# Sequence changes in a minibinder against FliS

The target was the flagellar protein FliS from Butyrivibrio.

Target sequence: MTQEKKQEFTLKISQANKTQLITILYEMVIEYLNDAIDEIGIGKKDEADKYIGYAQSCIDELIRSLNLSYELAKNLHAIYIFSKKELMVAGVNYSSHKIWRVVQNFKCLKEAYKEIEKYDTSSPMMGNTQKVYTGLTYGRHCLNEDLAMVCANRGYMA

Starting binder sequence: DAANMSPEEFIRVFVRAVKRAAARIERGDPEGSREMDALIAAAEPRSERGVRRFLQLLNGEPVD

Here is the predicted structure of the unmutated complex.
Amino acid sequence: MTQEKKQEFTLKISQANKTQLITILYEMVIEYLNDAIDEIGIGKKDEADKYIGYAQSCIDELIRSLNLSYELAKNLHAIYIFSKKELMVAGVNYSSHKIWRVVQNFKCLKEAYKEIEKYDTSSPMMGNTQKVYTGLTYGRHCLNEDLAMVCANRGYMA
Amino acid sequence: DAANMSPEEFIRVFVRAVKRAAARIERGDPEGSREMDALIAAAEPRSERGVRRFLQLLNGEPVD
Repeated sequence: MTQEKKQEFTLKISQANKTQLITILYEMVIEYLNDAIDEIGIGKKDEADKYIGYAQSCIDELIRSLNLSYELAKNLHAIYIFSKKELMVAGVNYSSHKIWRVVQNFKCLKEAYKEIEKYDTSSPMMGNTQKVYTGLTYGRHCLNEDLAMVCANRGYMA
Repeated sequence: DAANMSPEEFIRVFVRAVKRAAARIERGDPEGSREMDALIAAAEPRSERGVRRFLQLLNGEPVD
């Protein structure tokens, strides 16, 4: 993933509500897996392993986000577990086709979640505080209330 | 065997549920809003943990 793409994702994350964060994770999975396919295509198996690992970590976060008291969360859980198993096999035999199939499945999930986004009226998760501003907005002037950006990142500050 | 659903079949079930809820909302069926709220609640990252993990994932850092 390029630095320009990482900056784009960083901005999206800082402005995303709950459903938009799920869509961003799907996009990250797709980007990392496409990187893995490209590295396999040029024989760089160690680099492909790295990108498969990053995609696996994104899927782990999607699993952590499930509320299994909802029936459709169990459905999503099954999809995520299937995907992790397929990627584990692809990390052994370097099957670009298995990775590509997982990419197609996550593209379908992303499109479905974009429909859900239209109905999610929740506020951005990073409301009036953003940790990212110290790396991206450093310069003359951040938001009018710079100090308000500290509180949302309690895991970062601890 | 229904227990051997492919991942594509699981995705179709999910997509159908989303489209059904959206269509019901658009024709004024109050059940559609309840179905959509359940879909939103089924996968809901928490701000206090989710944002930190997202930034770690983006930078290729360990989440745990």

All structures and binding effects were predicted by computation, and none was measured in an experiment.

## Mutant 1: L57→I

L57, in the binder's third helix, lay against target S57 and C58, and its backbone hydrogen-bonded to target Y32. With L57→I, the predicted interaction was essentially undisturbed, so the starting design remained the baseline.

Isoleucine kept the packing, but binder positions 57 and 58 lost their backbone bonds to target Y32. Gains elsewhere, including a hydrogen bond from binder R46 to the backbone of target L66, may have compensated.

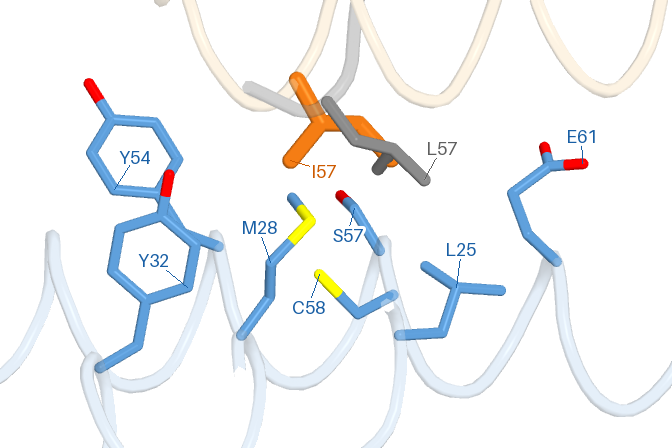
L57→I beside target Y32, S57 and C58, with the old side chain in gray, the new one in orange and target residues in blue. The close-ups each come from a single predicted structure, whose polar contacts are dashed; the text goes by what most predictions agree on, which may be fewer bonds.

## Mutant 2: F14→Y

F14, in the binder's first helix, sat among target L72, L76, A112, Y113 and I116. What F14→Y did to predicted binding was weaken it severely, and the change was dropped.

Tyrosine lost touch with target I116 but kept the other neighbours. Its only addition is a hydroxyl, which was probably costly to bury in this largely hydrophobic patch without a hydrogen-bond partner.

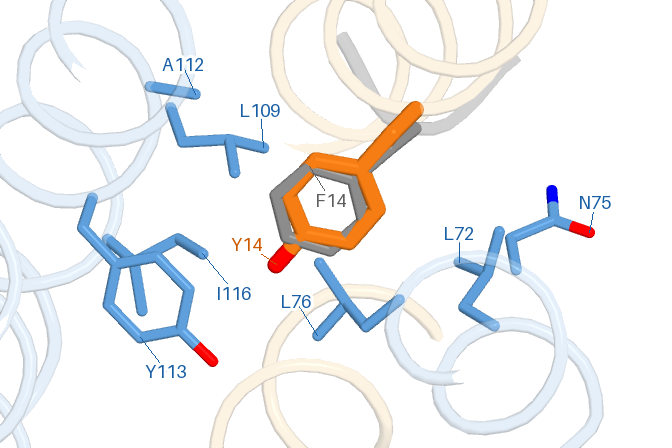
F14→Y among target L72, L76, A112, Y113 and I116.

## Mutant 3: F54→I

F54, in the binder's third helix, contacted target I13, L21, L25 and E61. When F54→I was introduced, modelled binding improved, and this mutant became the baseline.

Isoleucine held those contacts and added target M28. Elsewhere, binder F14 reached target L109, and binder V18 reached target E115. A compact, branched side chain may have fitted this mostly aliphatic surface better than a flat ring.

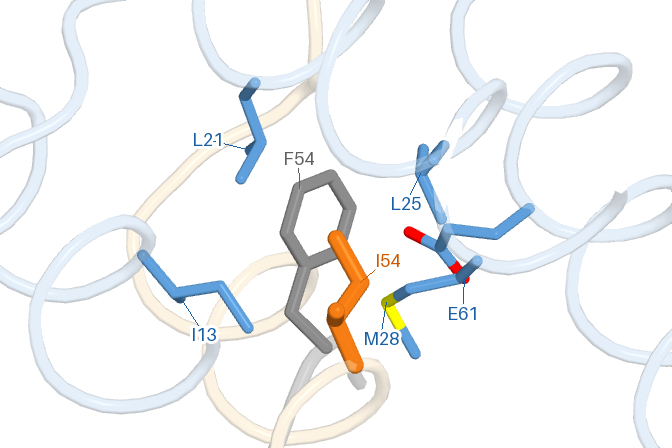
F54→I with target I13, L21, L25, M28 and E61.

## Mutant 4: E48→L

E48, in the binder's third helix, only grazed target M125 and M126. After E48→L, the computed interaction was about as strong as before, and the baseline stood.

Leucine brushed the same residues and target T129, while binder I40 picked up target I116. The position was probably too peripheral for a hydrophobic side chain to bury much surface.

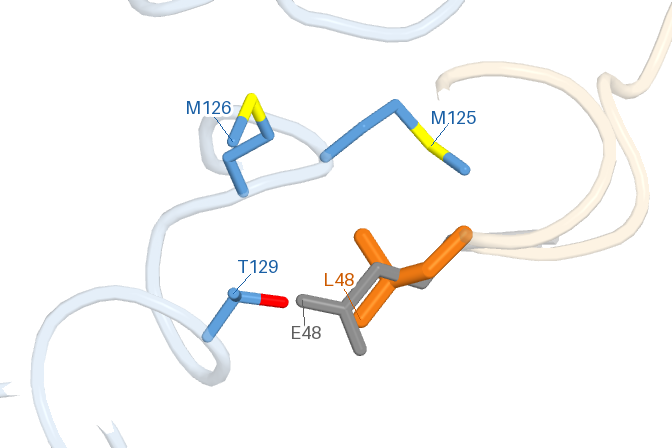
E48→L near target M125, M126 and T129.

## Mutant 5: V18→W

V18, in the binder's first helix, rested on target A112, E115 and I116. What V18→W did was greatly weaken predicted binding, so valine stayed.

Tryptophan retained target E115 and I116 but lost A112. Despite some new contacts elsewhere, binder F10 left target A78 and binder I11 left target I79. The bulky indole probably lacked room and displaced the helix.

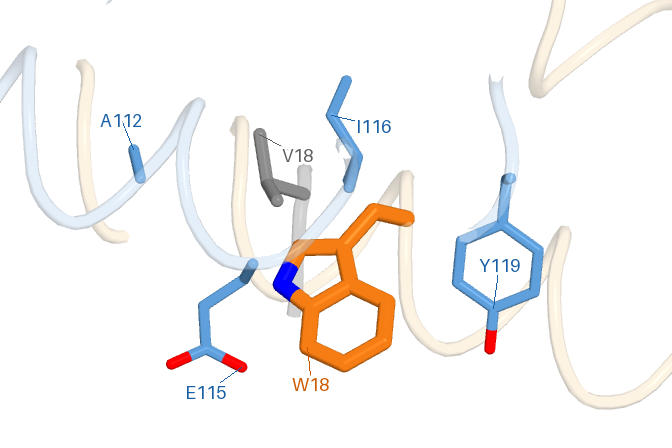
V18→W against target A112, E115, I116 and Y119.

## Mutant 6: F10→M

F10, in the binder's first helix, touched target N75, A78 and I79. When F10→M was introduced, expected binding stayed about the same, and the change was not kept.

Methionine covered target A78 and I79 but not N75, and binder E44 gained a salt bridge to target K18. The aromatic ring appeared dispensable here.

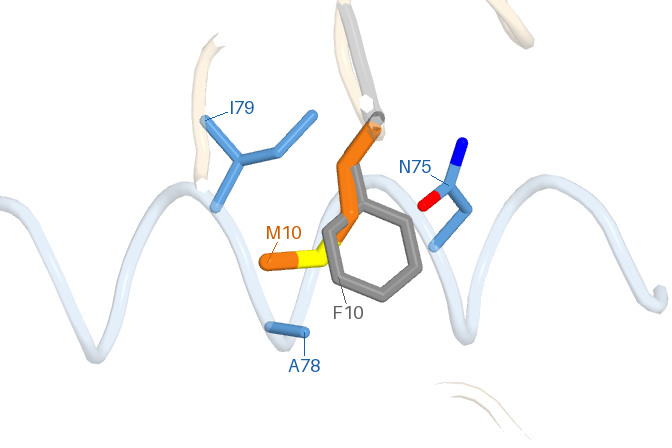
F10→M beside target N75, A78 and I79.

## Mutant 7: E48→Q

Binder E48 still made only glancing contact with target M125 and M126. With E48→Q, the modelled interaction was neither reinforced nor undermined, and glutamate remained.

Glutamine packed against target Q130 and hydrogen-bonded to it, while binder I54 lost target L21. These effects may have cancelled, or the new bond may have been worth little at an edge where water competes.

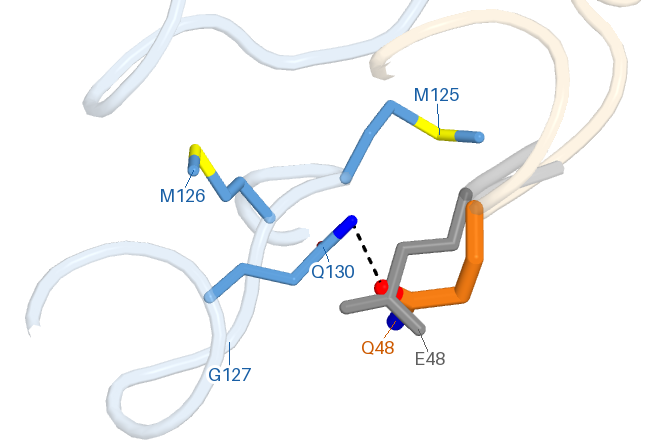
E48→Q near target M125, M126, G127 and Q130.

## Mutant 8: F14→M

In the baseline, binder F14 was surrounded by target L72, L76, L109, A112, Y113 and I116. What F14→M did to predicted binding was leave it much as it was, so the baseline held.

Methionine fell short of target Y113 and I116 but kept the rest, and binder A42 gained target L72. Set beside the tyrosine result, this suggested that the site needed a nonpolar side chain more than an aromatic one.

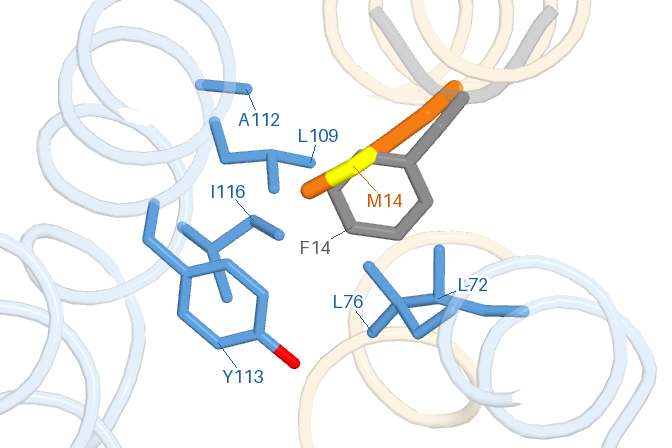
F14→M among target L72, L76, L109, A112, Y113 and I116.

## Mutant 9: R53→Y

R53, in the binder's third helix, leaned on target E61 and formed a salt bridge with it, close to the like charge of target R64. When R53→Y was introduced, computed binding weakened, and arginine was retained.

Tyrosine still touched target E61 but could not pair with its charge, and binder F14 lost target L109. The salt bridge was apparently worth more than relief from the nearby repulsion.

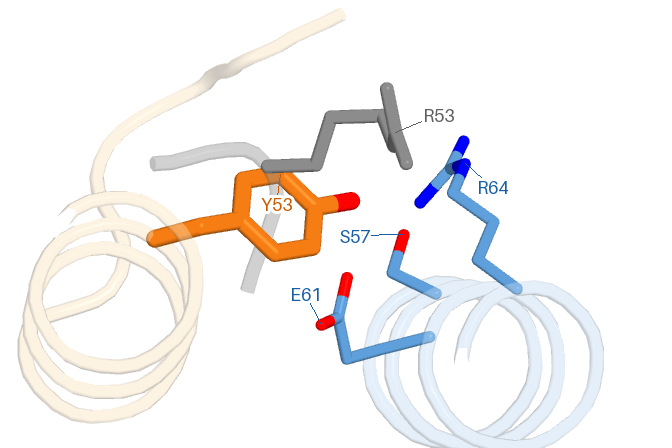
R53→Y with target S57, E61 and R64.

## Mutant 10: A41→N

A41, in the binder's second helix, sat against target Y70. Following A41→N, the predicted interaction was largely undisturbed, and the change was not carried forward.

Asparagine preserved that contact and added a hydrogen bond to target K18. The bond may only have repaid the cost of taking water away from the polar groups.

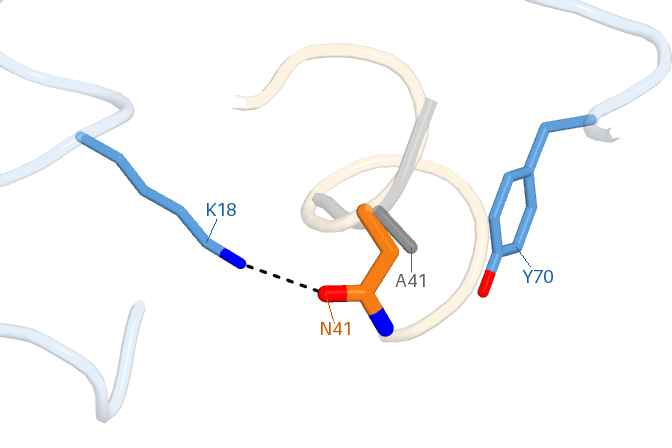
A41→N near target K18 and Y70.

## Mutant 11: I25→A

I25, in the binder's first helix, packed against target Y119. What I25→A did to modelled binding was weaken it, so isoleucine stayed.

Alanine still reached target Y119 but presumably covered less of its ring, and binder F14 lost target I116. New polar contacts, from the backbone of binder A22 to target Y119 and from binder E44 to target K18, evidently did not make up the difference.

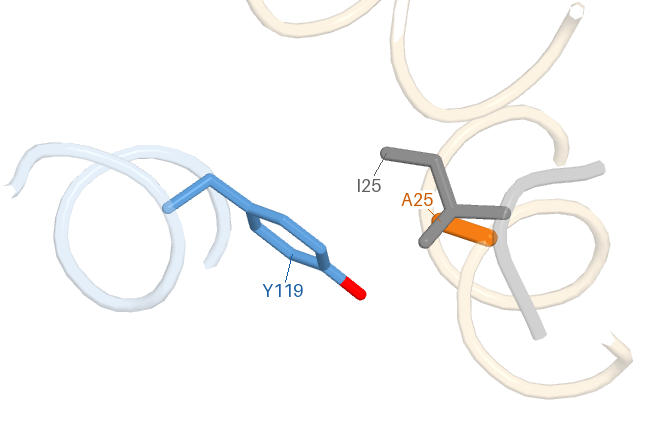
I25→A beside target Y119.

## Mutant 12: L57→I

This change was now made in a baseline carrying F54→I, where binder L57 still touched target S57 and C58 and bonded through its backbone to target Y32. When L57→I was introduced here, predicted binding improved, giving a new baseline.

Isoleucine kept all of this, including the backbone bond, and added packing against target Y32 and Y54. Binder R53 also settled against target R64. Only F54→I separated this design from mutant 1, so the smaller residue one helical turn away may have let I57 seat differently. A change that is neutral in one background can help in another.

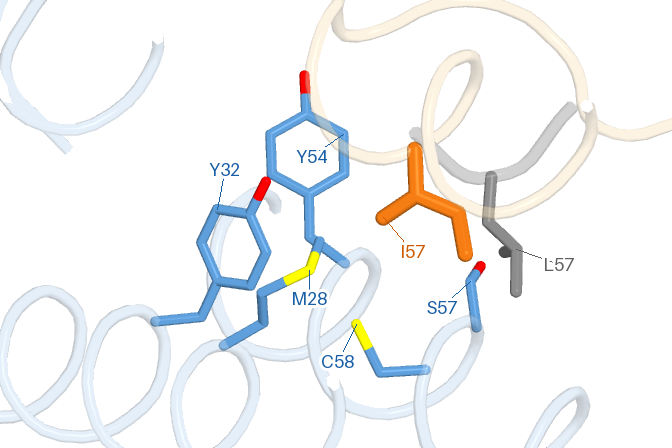
L57→I with target M28, Y32, Y54, S57 and C58.

## Mutant 13: A43→W

A43, in the loop between the binder's second and third helices, touched target I22. Due to A43→W, the computed interaction was undermined, and the change was discarded.

Tryptophan contacted target I22 and S65, and its backbone bonded to target K18. However, binder F14, A17 and A38 lost target L76, L72 and Y70, respectively. Accommodating the large ring probably disturbed packing farther away.

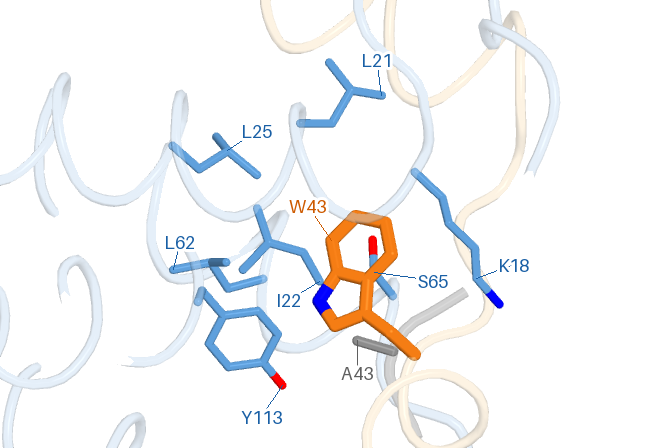
A43→W among target K18, I22, S65 and their neighbours.

## Mutant 14: F10→N

Binder F10 lay across target N75, A78 and I79. What F10→N did to expected binding was strengthen it, and the change joined the baseline.

Asparagine gave up target A78, stayed against N75 and I79, and hydrogen-bonded to N75. Binder A2 gained target K74 and N75, although binder I57 lost its packing with target Y32. Since methionine had been neutral, the benefit plausibly came from pairing amide with amide, beyond simply removing the ring.

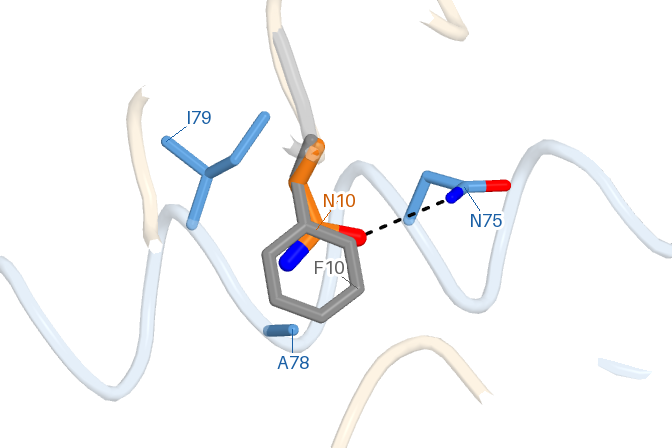
F10→N beside target N75, A78 and I79.

## Mutant 15: A22→Q

A22, in the binder's first helix, contacted target E115 and Y119. When A22→Q was introduced, modelled binding stayed about the same, so alanine remained.

Glutamine hydrogen-bonded to both residues but packed only against Y119. Ordering and desolvating a flexible side chain may have offset the new bonds.

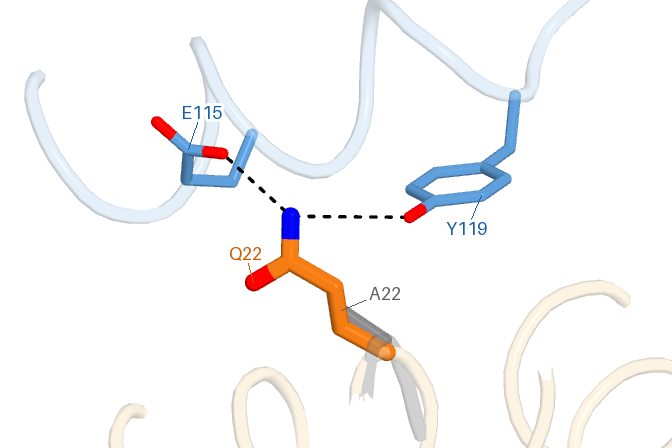
A22→Q near target E115 and Y119.

## Mutant 16: P45→V

P45, in the binder loop before the third helix, rested against target K18, L21 and I22. Due to P45→V, the predicted interaction was reinforced, and the change was kept.

Valine packed only against target L21 but formed a backbone-to-backbone hydrogen bond with target K18. Proline lacks a backbone NH and restricts the chain, so replacing it probably allowed this bond and let the loop adjust. The backbone of binder A43 also bonded to target Y113, and binder L39 reached target I116. Binder F14 exchanged target Y113 for L109, while binder A22 lost target Y119.

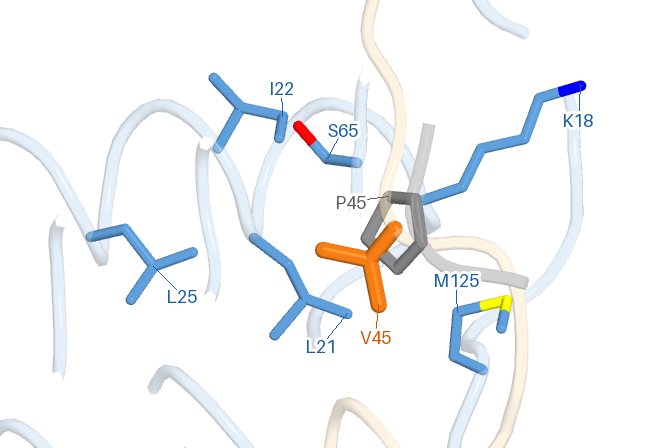
P45→V with target K18, L21, I22 and nearby residues.

## The final design

The best design was mutant 16, carrying F10→N + P45→V + F54→I + L57→I. It was predicted to bind far better than the start, and its interface was modelled with confidence.

Final binder sequence: DAANMSPEENIRVFVRAVKRAAARIERGDPEGSREMDALIAAAEVRSERGVRRILQILNGEPVD

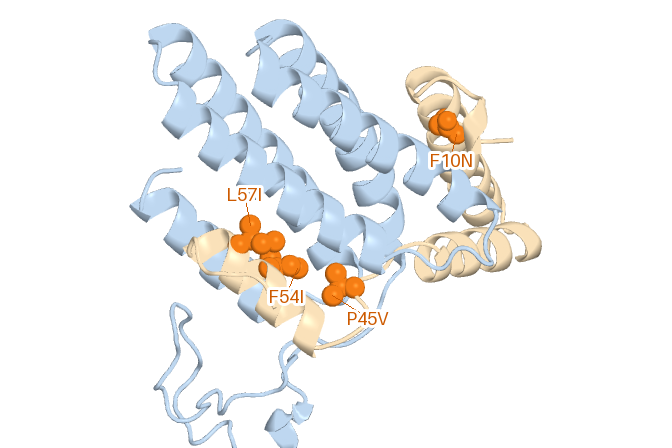
The whole final complex, with the target in pale blue, the binder in pale orange and the side chains that differ from the start as orange spheres.

## What this target wants from a binder

Along the binder's first helix, the predictions favored nonpolar side chains of suitable size. Position 14 accepted phenylalanine or methionine against target L76, L109 and A112. Valine suited position 18 beside target A112 and I116, and isoleucine served better than alanine at position 25 against target Y119. Position 10 instead preferred asparagine, a polar partner for target N75.

In the binder's loop, the predictions favored a small residue at 43 and valine over proline at 45, with backbone bonds to target Y113 and K18. In the third helix, they favored isoleucine at 54 against target I13, L21, L25 and M28 and, once that was present, isoleucine at 57 against target Y32 and Y54. Arginine at binder position 53 supplied a positive charge for target E61.

The changes to avoid, by these predictions, were a hydroxyl on the ring at binder position 14, tryptophan at 18 or 43, trimming 25 to alanine, and giving up the salt bridge at 53. Extra hydrogen bonds from positions 22, 41 and 48 brought no clear predicted gain.